# Interface variants of a minibinder against an ATP-dependent zinc protease domain-containing protein

The target, an ATP-dependent zinc protease domain-containing protein, was represented by this sequence: MFKKKTAGLVEPITLINGKNQITVLGKFDTGAQRTSIDKTLFEKLKLKSIGEVEVKNIHGTSKRPLAELVLIIKGKRLAARVNVADRSLRKFKVLIGRSTIFNNFIVDITKSHNSPLVGDLNESLRNWGKR

The starting design was a 78-residue minibinder: SEEAARDLRENLLEVAQDVIPLSTGKLRRLFKRIYSMTKAGEFTNAEKQEIYIKALYIKAALEDAANGGSGSSDDDDQ

The binder comprised three helices and an acidic tail. Helices 2 and 3 met a helical stretch of the target bearing V118, L121 and W128, followed by a loop containing K130 and R131. Helix 3 also crossed the target's strands at P12 and T23 to L25, helix 1 reached target K44, and the tail lay near target K27, R87 and R90.

None of these binders was made or assayed, and all structures and binding effects are computed predictions. Each mutant was built on the running best and compared with it. Mutations always refer to the binder.

## Helix 3 and the preceding loop

L56W replaced a helix 3 leucine that rested on target strand residues V24 and L25. Relative to the running best, then the starting design, it was predicted to strongly disfavor complex formation. The mutant could not be placed reliably on the target, so its contacts were unknown. An indole ring was probably too bulky for the space that leucine filled, and L56 was retained.

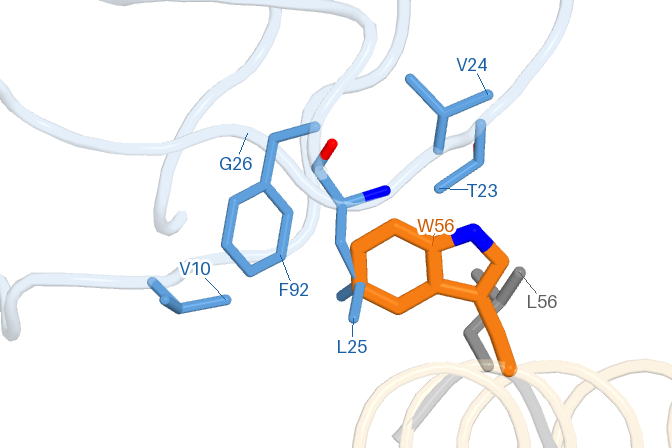
L56W is overlaid on the earlier pose, with the old side chain gray, the new one orange and target residues, including V24 and L25, blue. Throughout, dashed lines are the polar contacts of just the one model drawn; a bond that most other predictions lack is treated as absent in the text.

E47G removed a helix 3 glutamate that lay against target W128 and formed a salt bridge with target K130. It made predicted binding essentially no different and was not kept. G47 only grazed W128, and binder I51 lost its packing, but binder A46 now met W128 while binder M37 and F43 reached target G129. These gains may have offset the losses.

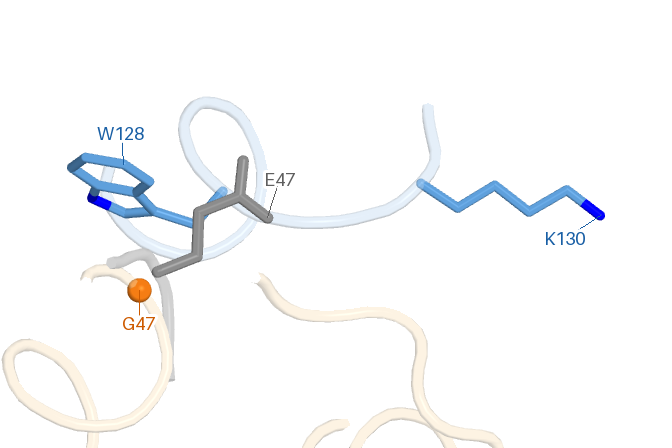
E47G is shown with target W128 and K130.

N11I/F43Y altered a helix 1 asparagine in marginal contact with target I22 and K44, and a loop phenylalanine packed against target L125 and K130. This pair was predicted to hurt binding and was set aside. No dependable bound arrangement emerged. A hydroxyl added at a nonpolar contact or the loss of the asparagine amide could have been responsible, but the effects were not separable.

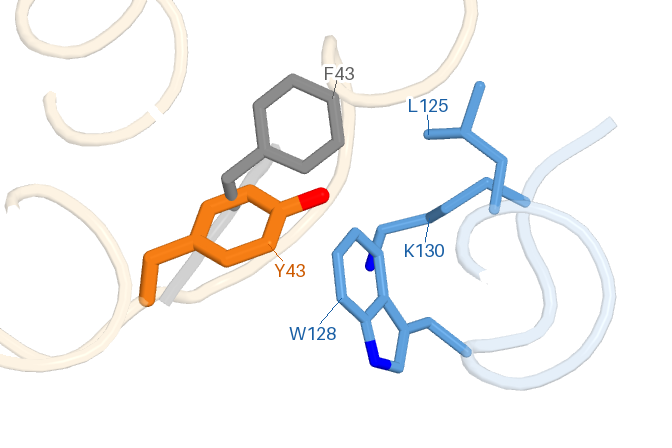
F43Y is superimposed on the earlier pose beside target L125, W128 and K130.

## The acidic tail

G71S/S72D changed a glycine with no persistent target contact and a serine whose backbone hydrogen-bonded to target K27. The computed binding of this mutant was on par with that of the running best. The S71 backbone bonded to target R90, while D72 paired with target R87, bonded to the backbone of target K91 and F92, and leaned on F92. Binder D74 gained contacts too. Polar interactions on a flexible tail may barely repay the cost of shedding water and becoming ordered. Neither mutation was kept.

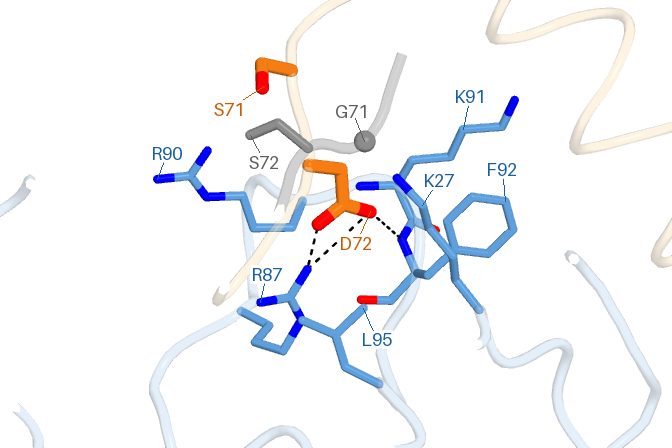
G71S/S72D is shown among target K27, R87, R90, K91 and F92.

G71P replaced the same unengaged glycine with a conformationally restricted residue. The mutant showed essentially unchanged binding in the prediction and was not carried forward. Proline found no lasting partner either, suggesting that the interface asked little of this position.

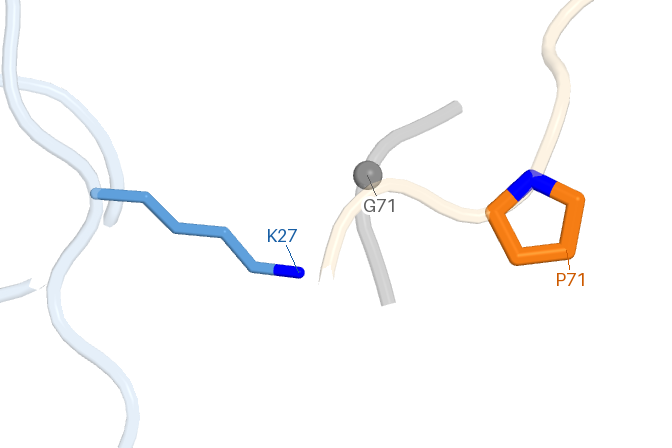
G71P is shown near target K27.

D77T exchanged an aspartate that brushed target G31, A32, K56 and N57. By the computed ranking, it likely left complex formation unaffected, and D77 stayed. T77 formed a main-chain hydrogen bond with the backbone of target K56, a kind of contact that requires no particular side chain.

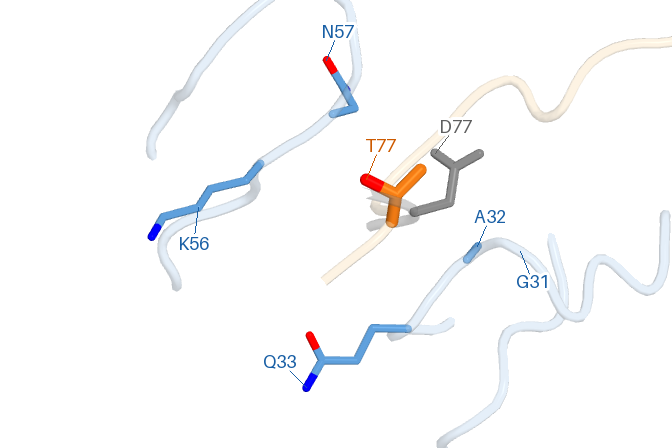
D77T is shown with target G31, A32, K56 and N57.

## Helix 2 and the target's C-terminal region

L30H replaced a leucine lying against target L121 and N122. Relative to the running best, it seemed to leave modelled complex formation unaffected and was not adopted. H30 made only glancing contact with target L125. Several neighboring contacts disappeared, including that of binder I51 with target L121, but binder I58 gained packing on L121, perhaps in compensation.

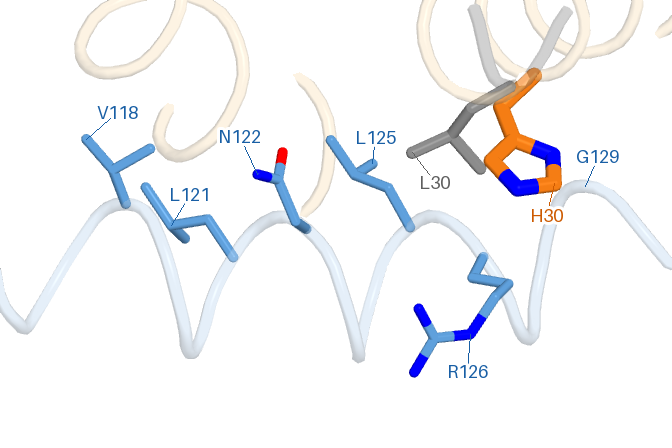
L30H is shown facing target L121, N122 and L125.

L27T put a smaller, polar residue in place of a leucine packed against target V118. It made predicted binding much stronger, and this mutant became the running best. T27 scarcely reached V118. Elsewhere, binder D77 gained a main-chain hydrogen bond with target Q33, and binder F43 lost its packing on target L125. These contacts did not explain so large a gain, although threonine may have relieved crowding or better suited the local fold.

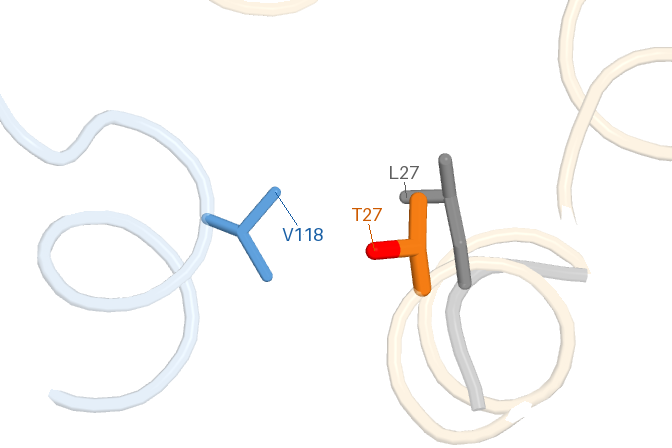
L27T is shown beside target V118.

The next mutation, M37E, introduced a charge where methionine had rested on target K130. It was predicted to hurt binding, so M37 remained. Despite their opposite charges, E37 hardly contacted K130. Binder E47 lost its salt bridge to that lysine, and binder R33 lost its hydrogen bond to the target R131 backbone. Methionine plausibly steadied this target loop by packing along the lysine's hydrocarbon chain, a role poorly suited to glutamate.

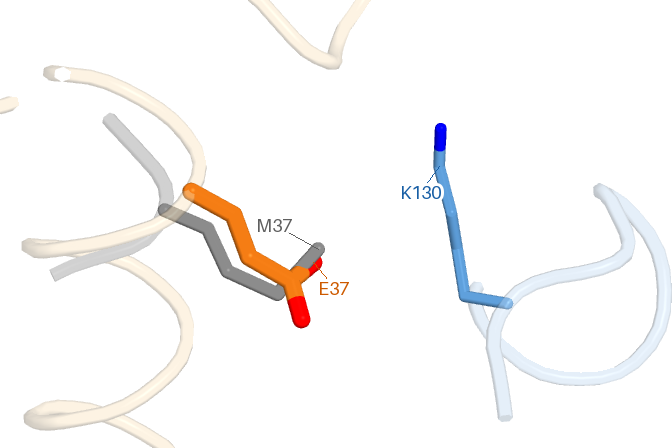
M37E is shown beside target K130.

## The target's strands and adjoining loops

D7Q/Y52L altered a helix 1 aspartate that skimmed target Q21 and a helix 3 tyrosine that lay on target T23 and hydrogen-bonded to its backbone. This mutant's computed binding was stronger than that of the running best, which it replaced. Q7 packed against target N20 and hydrogen-bonded to it and to the Q21 backbone, whereas L52 touched T23 only lightly. Binder N11 now bonded to the T23 backbone, binder L56 took over packing on T23 from binder I53, and binder D74 lost its salt bridge to target R87. Glutamine's longer reach and the removal of a bulky ring may each have helped helix 1 engage the strand, but neither was examined alone.

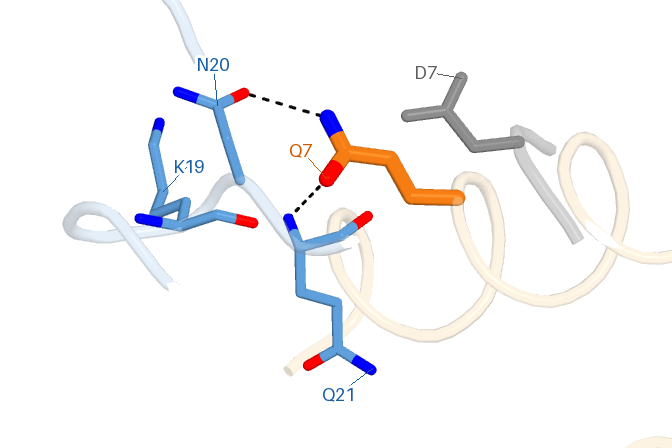
D7Q is shown with target K19, N20 and Q21.

S72D was then made alone, at a serine that by now only grazed target K27 and R90. The mutant showed about the same predicted binding and was not retained. D72 formed a salt bridge with K27 and packed against target K91, while binder D76 came near the like-charged target D29. Repulsion may have cancelled a gain, although the similar result for G71S/S72D suggested that contacts here simply counted for little.

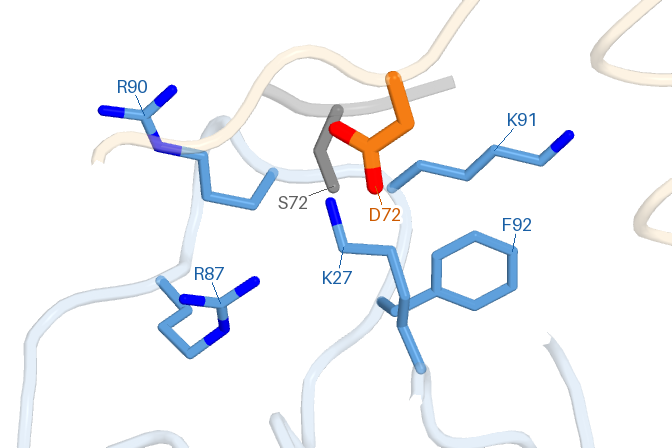
S72D is shown among target K27, R87, R90 and K91.

I53V shortened a helix 3 isoleucine seated on target P12. According to the prediction, it likely had no effect on complex formation, and I53 stayed. Valine preserved the P12 contact, so the extra carbon of isoleucine appeared dispensable.

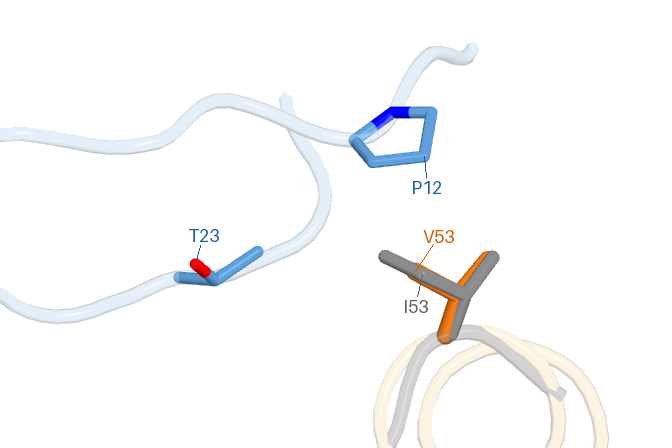
I53V is shown with target P12 and T23.

Q49M/Y57F changed two helix 3 residues: a glutamine at the edge of target T23, and a tyrosine that lay against target P12, L25, H113 and P116 and hydrogen-bonded to H113. Relative to the running best, the pair was predicted to favor complex formation, and both mutations were carried forward. M49 remained peripheral to T23, while F57 kept the packing on P12, L25 and H113 without the hydrogen bond. This largely nonpolar patch may prefer a ring with no hydroxyl to desolvate, though a contribution from methionine could not be excluded.

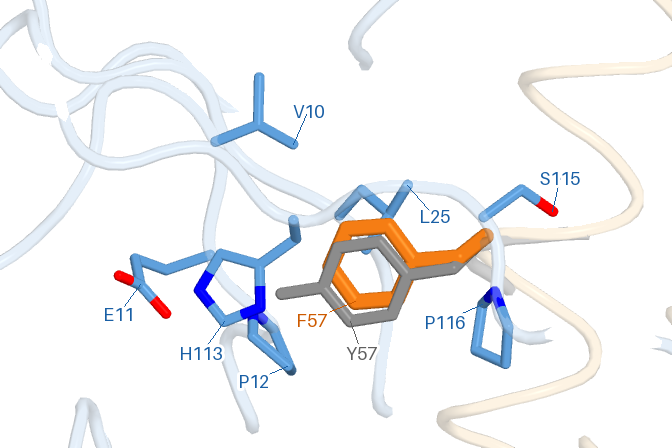
Y57F is shown against target P12, L25, H113 and P116.

## The rim of the interface

R33E/D76T replaced a helix 2 arginine that lay along target R131 and bonded to its backbone, and a tail aspartate paired with target R87. It made modelled binding no different overall and was not kept. E33 formed a salt bridge with R131, while T76 hydrogen-bonded to target D29 and packed against it and target G31 and A32. One set of polar contacts had apparently been traded for another of similar value.

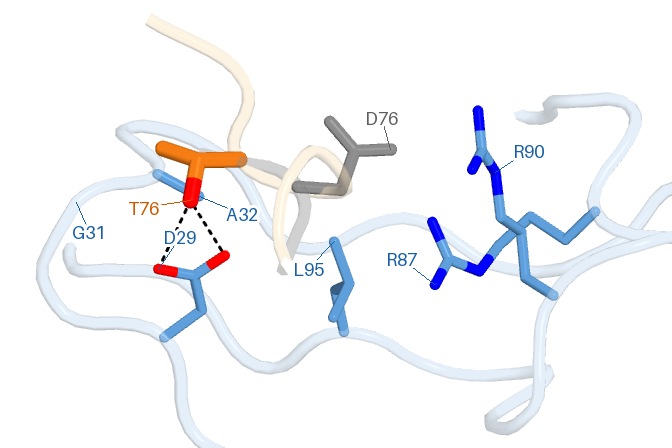
D76T is shown with target D29, G31, A32 and R87.

E42Y concerned a loop glutamate whose backbone hydrogen-bonded to target K130. It was not predicted to change binding, and E42 was retained. Y42 bonded to the backbone of target W128 and, through its own backbone, to target R131. The tail also gained contacts, but these rearrangements seemed to offer no net advantage.

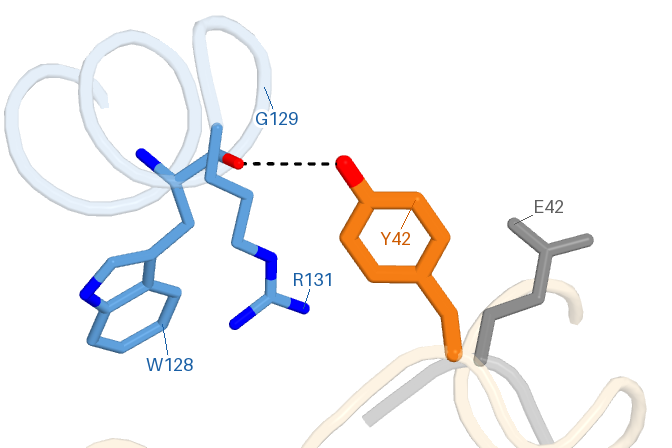
E42Y is shown with target W128, G129 and R131.

A4Y enlarged a helix 1 alanine that had only faint contact with target K19 and Q21. This mutant's expected binding was on par with that of the running best, which stayed in place. Y4 rested on Q21, but a ring laid against a polar side chain at the rim probably buried little nonpolar surface.

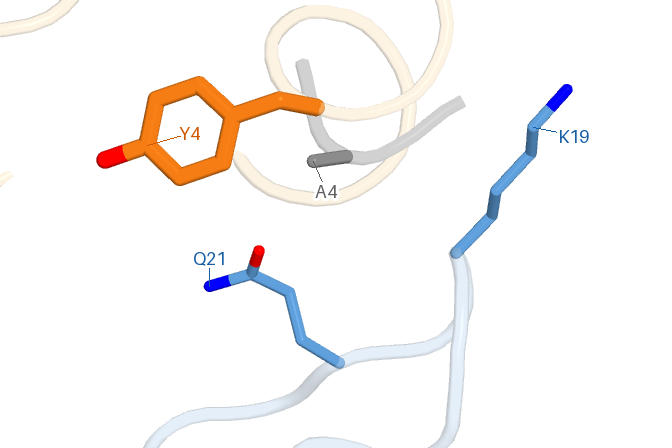
A4Y is shown beside target K19 and Q21.

## Helix 3 against the target's helical stretch

I51F/I58N replaced two isoleucines, the first packed against target L121 and W128 and the second against target V118. The mutant showed greatly reduced predicted binding and was rejected. The binder shifted on the target, with F51 contacting target L121, S124 and W128 and N58 merely brushing target L25 and H113. Binder I34 moved from target L121 to L125, and binder E50 lost its packing on W128. The larger ring may have displaced the helices, or asparagine may have spoiled a hydrophobic contact; the double mutant could not distinguish these explanations.

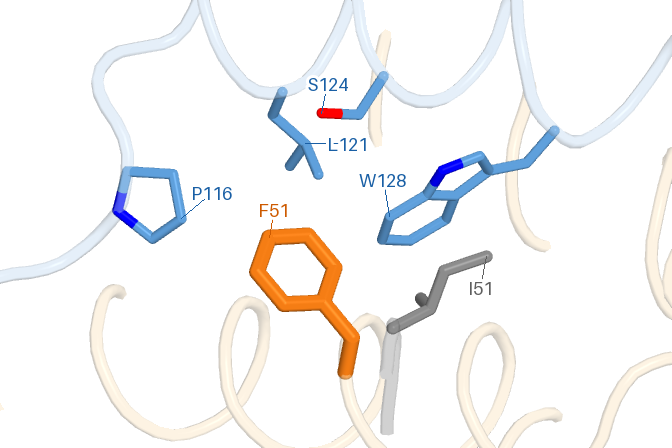
I51F is shown with target L121, S124 and W128, with the earlier binder overlaid on the new pose.

## The interface as a whole

The best design overall carried D7Q/L27T/Q49M/Y52L/Y57F. Its interface was modelled with confidence, and its predicted binding was far better than that of the start.

Its sequence was: SEEAARQLRENLLEVAQDVIPLSTGKTRRLFKRIYSMTKAGEFTNAEKMEILIKALFIKAALEDAANGGSGSSDDDDQ

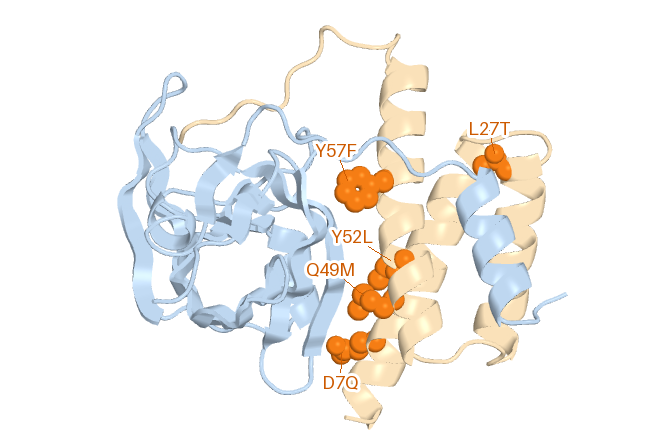
The final complex is shown with the target pale blue, the binder pale orange and the side chains that differ from the start as orange spheres.

The predictions favored a binder that covered two largely hydrophobic patches. On the target's strands, P12 and T23 to L25 were matched by binder L56, isoleucine or valine at 53, and an aromatic ring at 57, where phenylalanine was favored in company with M49. On the helical stretch, target V118, L121 and W128 were covered by binder F31, I34, I51 and I58, while threonine was much preferred to leucine at binder position 27. Around these patches, the predictions favored binder M37 against target K130, and Q7 together with L52, a combination in which helix 1 hydrogen-bonded to the target's strand.

They argued against tryptophan at binder position 56, glutamate at 37, and the pairs N11I/F43Y and I51F/I58N. The tail and binder positions 4, 30, 33, 42 and 47 tolerated the mutations tried, but new contacts there brought no clear predicted gain. Well-fitted side chains over the two patches appeared to matter more to this target than additional salt bridges at the periphery.